# A nanobody against Macrococcus acylphosphatase

The starting design is a 117-residue nanobody that sits against the strands of a Macrococcus acylphosphatase and a neighboring acidic loop.

Target sequence: MITEHIRVYGRVQGVGFRNATAKLASKFKVTGTVQNVDDFVEVFISGEYDEVKAFSDKVIKGPAPFSKVISYEIKEISFRDFKQFKQI

Starting nanobody: QVQLVESGGGLVQPGGSLRLSCAASRSISGLSLVGWYRQAPGKERESVASHFVGDYIKYADSVKGRFTISRDNAKNTVYLQMNSLKPEDTAVYYCTTDSFEENSRSWGQGTQVTVSS

Here is the predicted structure of the unmutated complex.
Amino acid sequence: MITEHIRVYGRVQGVGFRNATAKLASKFKVTGTVQNVDDFVEVFISGEYDEVKAFSDKVIKGPAPFSKVISYEIKEISFRDFKQFKQI
Amino acid sequence: QVQLVESGGGLVQPGGSLRLSCAASRSISGLSLVGWYRQAPGKERESVASHFVGDYIKYADSVKGRFTISRDNAKNTVYLQMNSLKPEDTAVYYCTTDSFEENSRSWGQGTQVTVSS
């Protein structure tokens, strides 16, 4: 079980990014959050290594049709236990 | 922690220019973003200009073509060049930085910009 902390920058707010991310999360065995923070989107993803990596790869590619991820930052952090994947 | 001190605000006539400076207490070269927000009386704080990691620069639509963000990493200083100023640009301007490594956001105390004839 790992947790990834992600920040995405670009056309990522007001374009359905968080909603698309949360819907996509249902296709993976992951928990976490997606949140607008000031001028970027912050994502936490917890789960088994392969599930987390597969999901995060799709997040950084921009899960919403009108989103564009221009740059991003990813790191692994100490495991965080979320109950579900929530848009907040 | 990063301490930020803004300067260069003041009173200026419409059509005038100001250059804001933001001195940081530590290196800004490794930060996820540096940027400028503003808050006018009775309004919510809004992003004006941001320089993100990967050399991505974003401006609010209301300031595009008039404002330019820049940085001097050797001096740990962020700048906002404001040209063709309008009364609606009147606000307190805040410098901000964000560190992904430390998962923290820092804000300056703000500098007043007043555009009035």

Numbering runs sequentially along each chain, without an antibody scheme. All structures and outcomes are computed rather than measured, with each effect resting on a model's rating of the interface.

The nanobody's CDR2 gathers around target Tyr9, while CDR1 hydrogen-bonds to Glu73. CDR3 rests on target His5, Arg7 and Glu73 through Lys75, and forms salt bridges to Arg7, Asp38 and Asp39. Each trial edits the baseline, the best design so far. Edited residues are always the binder's.

## Phe52His and Asn103Asp

Phe52 in CDR2 packs against target Tyr9 and Asp39, while Asn103 in CDR3 contacts His5 and hydrogen-bonds to Arg7. What do histidine and aspartate do here?

The pair comes out behind in the prediction. His52 adds a hydrogen bond to target Asp39, but Asp103 gives up the one to Arg7, and binder Arg105 loses its salt bridge to Asp39. The losses may outweigh the gains.

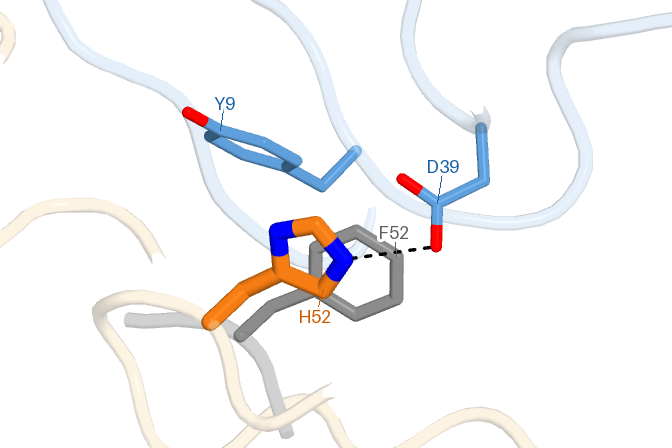
Phe52His near target Tyr9 and Asp39, with the old side chain gray, the new one orange and target residues blue. In every panel, a dashed line is a polar contact in that particular model; some don't hold up in repeat predictions, and the text doesn't count them.

## Ser32Asp and Phe100Met

Ser32 in CDR1 hydrogen-bonds to target Glu73. Phe100 in CDR3 lies across His5, Arg7, Glu73, Ile74 and Lys75. Can an acid and a flexible chain stand in?

They are computed to be strongly unfavorable, leaving no reliable pose. Aspartate probably repels Glu73, and methionine lacks the ring's broad face.

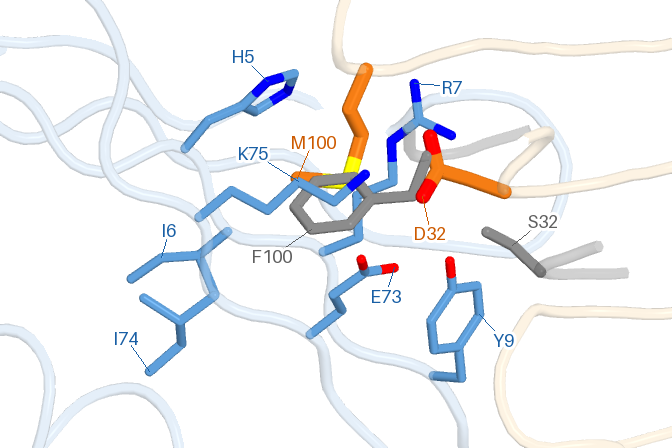
Phe100Met and Ser32Asp, with target His5, Arg7, Glu73 and Lys75.

## Phe100Lys and Arg105Asn

Phe100 covers the target's strands, and Arg105 in CDR3 pairs with Asp38 and Asp39. What if CDR3's positive charge moves from 105 to 100?

The variant is far inferior by the score, and its placement is uncertain. Lysine would approach the target's positive Arg7 and Lys75, while asparagine cannot form salt bridges.

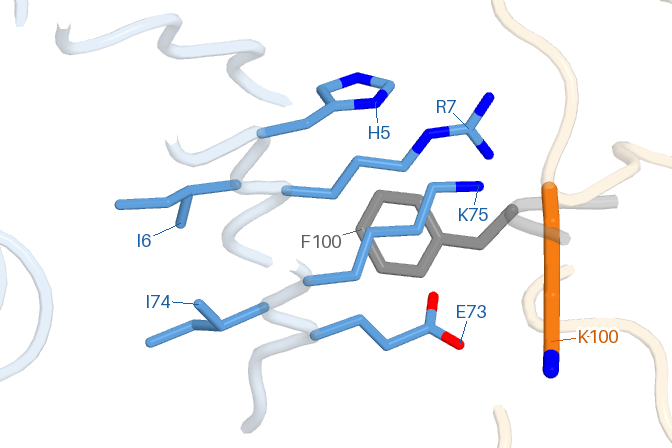
Phe100Lys overlaid on the baseline's pose, near target His5, Arg7 and Lys75.

## Phe52Tyr and Asn103Asp

Phe52 touches target Tyr9 and Asp39, and Asn103 touches His5 and Arg7. How does Asp103 fare alongside a tyrosine?

This combination comes out ahead in the prediction and becomes the baseline. Tyr52 keeps the packing, reaches target Phe40 and hydrogen-bonds to Asp39's side chain and backbone. Asp103 only grazes Lys75. The first trial shares Asp103, so tyrosine outperforms histidine, probably through its longer reach.

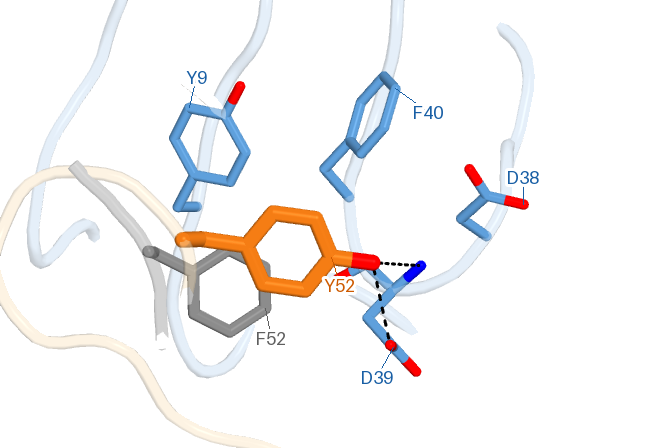
Phe52Tyr, with target Tyr9, Asp39 and Phe40.

## Ser32Asp and Asp103Glu

In this baseline, Ser32 hydrogen-bonds to target Arg7 and Asp103 brushes Lys75. Do these basic neighbors welcome a new acid and a longer one?

The prediction puts the variant far behind, with no dependable pose. Asp32 may again sit too near target Glu73, though Glu103 could contribute.

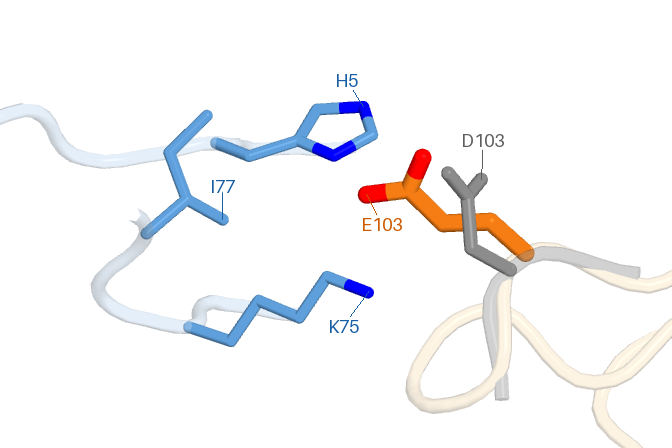
Asp103Glu overlaid on the baseline's pose, near target His5, Lys75 and Ile77.

## Val53Ile and Glu101Arg

Val53 in CDR2 packs against target Tyr9 and Glu73, its backbone bonding to Ser71. Glu101 in CDR3 skims Lys75. What follows from extra bulk and a reversed charge?

The edits are computed to be favorable, and both carry forward. The contacts stay the same and do not explain the gain. Isoleucine may fit more snugly, but neither edit is tested alone.

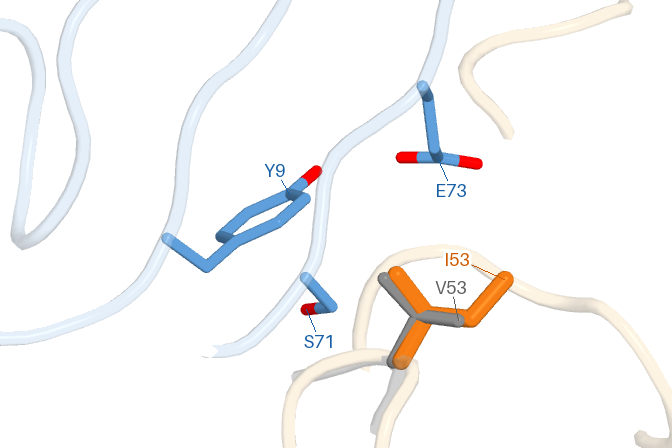
Val53Ile, with target Tyr9, Ser71 and Glu73.

## Gly54Phe and Tyr56Gln

Gly54 lightly touches target Ile70 and Ser71. Tyr56 packs against Tyr9, Gly10 and Ile70 and hydrogen-bonds to Gly10's backbone. Can CDR2 carry its ring at 54 instead?

By the score, this is much inferior, and no convincing pose emerges. Glutamine likely covers less surface, and phenylalanine may crowd the turn.

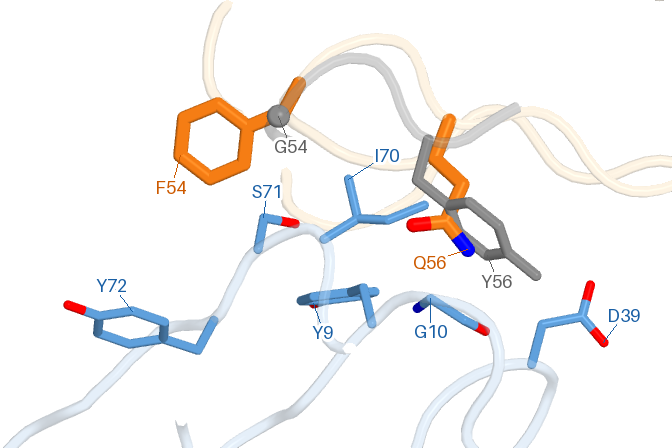
Tyr56Gln and Gly54Phe, with target Tyr9, Gly10, Ile70 and Ser71.

## Tyr52Phe and Ser104Thr

Tyr52 contacts target Tyr9 and Phe40 and hydrogen-bonds to Asp39, while Ser104 in CDR3 has no lasting contact. How much do a hydroxyl and a methyl matter?

The result is computed to be very unfavorable. Phe52 loses the hydrogen bond and the Phe40 contact, although binder Lys58 gains a salt bridge to Asp39. Thr104 stays clear of the target, so the missing hydroxyl is the likelier cause.

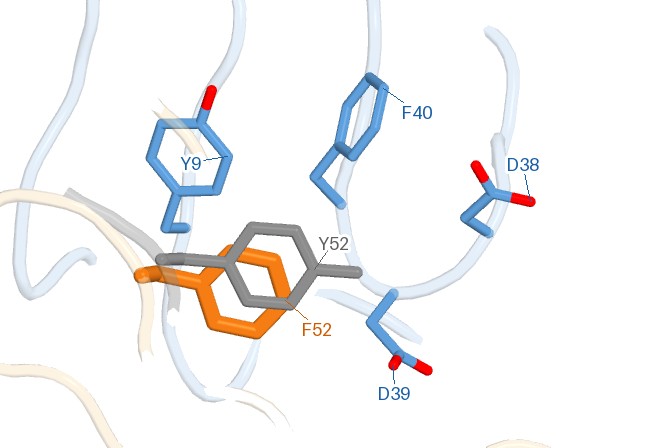
Tyr52Phe, with target Tyr9, Asp39 and Phe40.

## Ser32Asp and Phe100Arg

Ser32 bonds to target Glu73, and Phe100 spans His5 through Arg7 and Glu73 through Lys75. Does arginine's flat tip substitute for a ring when paired with Asp32?

This design falls far behind in the prediction and has no settled pose. Both edits could bring like charges together, Asp32 near Glu73 and Arg100 near Arg7 and Lys75.

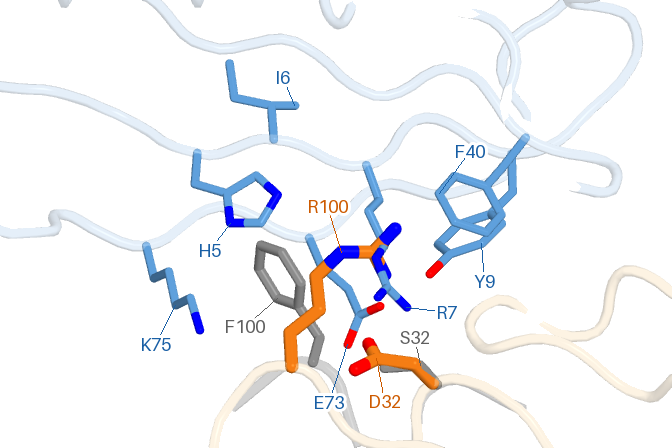
Phe100Arg and Ser32Asp overlaid on the baseline's pose, near target Arg7, Glu73 and Lys75.

## Tyr56Arg and Phe100Met

Tyr56 covers target Tyr9, Gly10 and Ile70, and Phe100 covers the patch around Arg7. Can long, flexible chains do the same work?

The score rates them far inferior, and the model cannot place the binder confidently. Losing both rings probably removes too much packing.

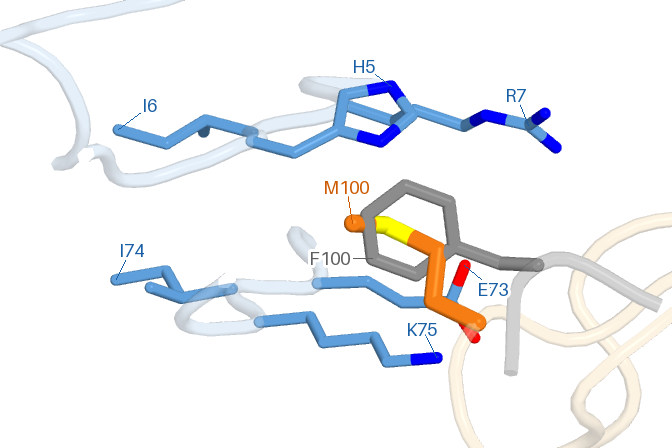
Phe100Met, with target His5, Arg7, Glu73 and Lys75.

## Gly30Ala and Ser50Asp

Gly30 in CDR1 has no regular target contact, and Ser50 in CDR2 just reaches Asp39. Are these marginal positions free to vary?

The changes are computed to be highly unfavorable. Ala30 remains out of contact, while Asp50 sits close to target Asp39, making repulsion the likely explanation.

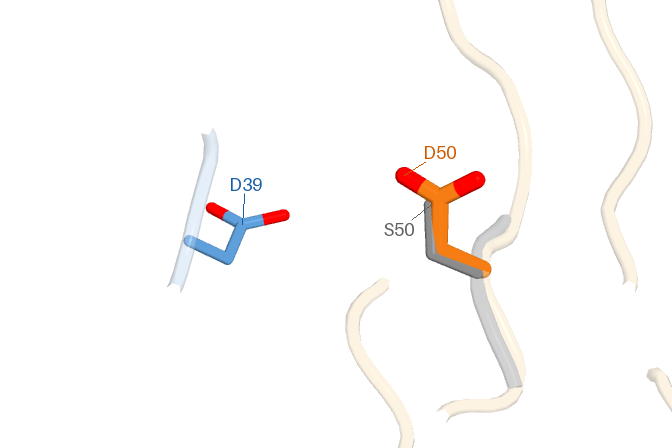
Ser50Asp beside target Asp39.

## Tyr56Trp and Glu102Asp

Tyr56 rests on target Tyr9, Gly10 and Ile70, bonding to Gly10's backbone. Glu102 in CDR3 makes no consistent contact. What do a larger ring and a shorter acid bring?

The variant is superior by the score and becomes the baseline. Trp56 loses the hydrogen bond but extends its packing to target Asp39, while Asp102 stays off the interface. Broader coverage is a plausible reason, though the edits are not separated.

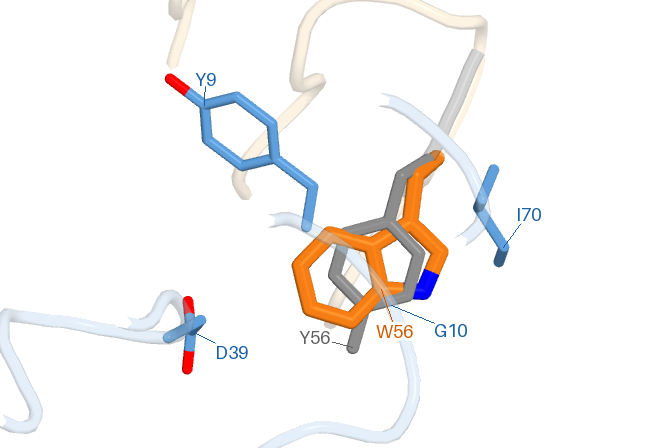
Tyr56Trp, with target Tyr9, Gly10, Asp39 and Ile70.

## Ser32Leu and Arg101Glu

Ser32 hydrogen-bonds to target Glu73, and Arg101 grazes Lys75. How do a hydrophobe and a restored glutamate fare?

They come out far behind in the prediction, without a trustworthy pose. Earlier baselines accommodate Glu101, so suspicion falls on Leu32, which is bulky and cannot make serine's hydrogen bond.

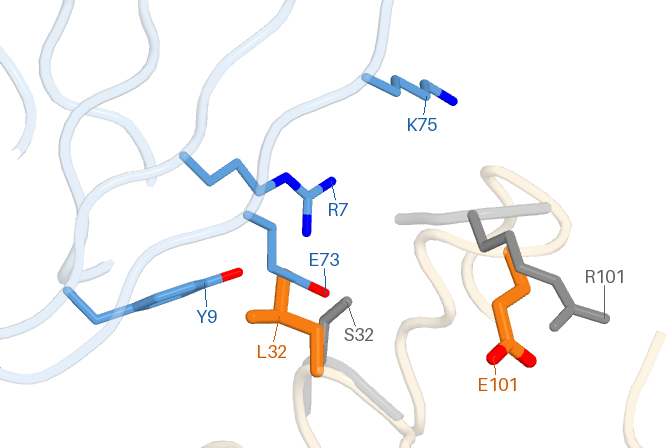
Ser32Leu and Arg101Glu overlaid on the baseline's pose, near target Arg7, Glu73 and Lys75.

## Tyr52Leu and Asp103Pro

Tyr52 engages target Tyr9, Asp39 and Phe40, and Asp103 now forms a salt bridge with Lys75. Can nonpolar residues serve?

This trial is markedly inferior by the score. Leu52 loses Phe40 and the hydrogen bond to Asp39, Pro103 loses the salt bridge, and binder Trp56 leaves Asp39. New hydrogen bonds from binder Ser50 and Ser99 apparently cannot compensate.

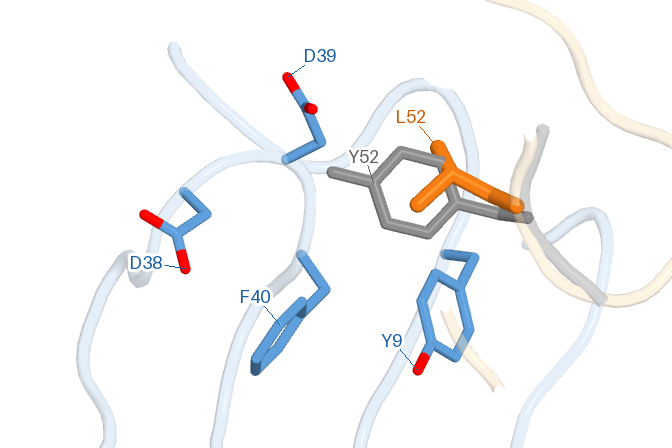
Tyr52Leu, with target Tyr9, Asp39 and Phe40.

## Phe100Leu and Asp103Asn

Phe100 packs across the strands and bonds through its backbone to target Lys75, which also pairs with Asp103. Are conservative replacements enough?

The pair is computed to be strongly unfavorable. Leu100 keeps much of the packing but loses Ile74 and the backbone bond, and Asn103 drops out of contact. A weaker hold around Lys75 probably accounts for the decline.

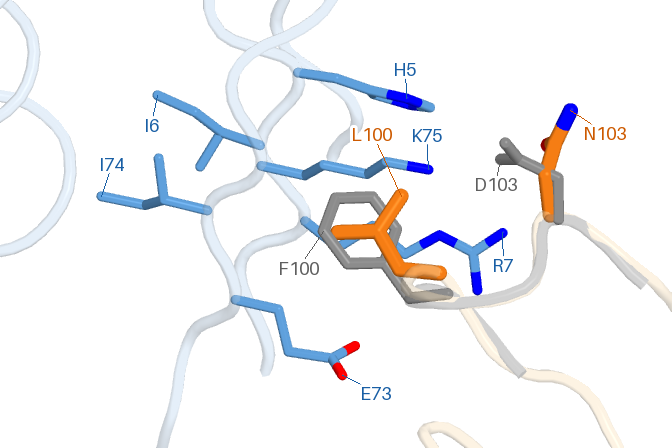
Phe100Leu and Asp103Asn, with target Arg7, Ile74 and Lys75.

## Ile53Phe and Trp56Gln

Ile53 contacts target Tyr9, Ser71 and Glu73, while Trp56 covers Tyr9, Gly10, Asp39 and Ile70. What if the ring sits at 53 instead?

The prediction leaves this variant far behind. Phe53 keeps isoleucine's contacts, but Gln56 packs only against Ile70. That lost coverage is the likelier cause.

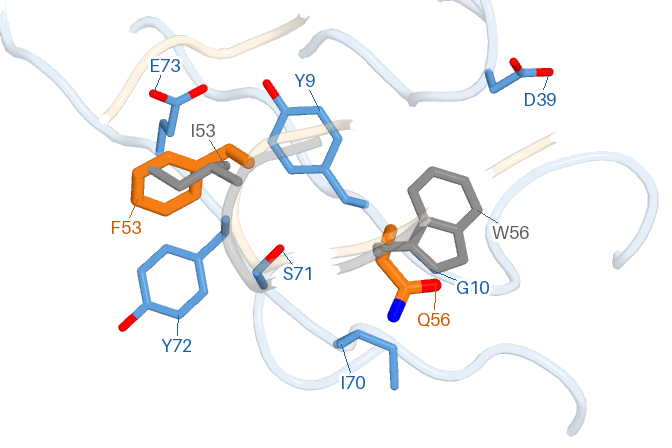
Trp56Gln and Ile53Phe, with target Tyr9, Gly10, Ile70 and Glu73.

## What this target wants

The best design carries Phe52Tyr, Val53Ile, Tyr56Trp, Glu101Arg, Glu102Asp and Asn103Asp. It comes out far ahead of the start in the prediction, with a confidently modelled interface.

Final nanobody: QVQLVESGGGLVQPGGSLRLSCAASRSISGLSLVGWYRQAPGKERESVASHYIGDWIKYADSVKGRFTISRDNAKNTVYLQMNSLKPEDTAVYYCTTDSFRDDSRSWGQGTQVTVSS

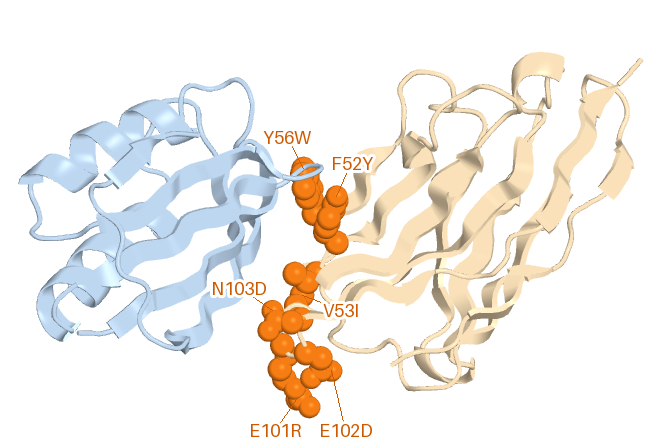
The final complex, with the target pale blue, the binder pale orange and changed side chains as orange spheres.

The predictions favor aromatic rings at three binder positions: tyrosine at 52 to reach target Asp39 and Phe40, tryptophan at 56 over Tyr9 and Gly10, and phenylalanine at 100 across His5, Arg7 and Glu73 through Lys75. Isoleucine at 53 adds packing against Tyr9.

Around these, the favored design keeps a small hydrogen-bonding serine at 32 and matches charges, with binder Asp98 facing target Arg7, Asp103 facing Lys75, and Arg105 facing Asp38.

Because the edits come in pairs, most single-position preferences are inferences. Still, the predictions argue against acids at 32 or 50, bulk at 32, positive charge at 100, and replacing any of the three rings with a nonaromatic side chain.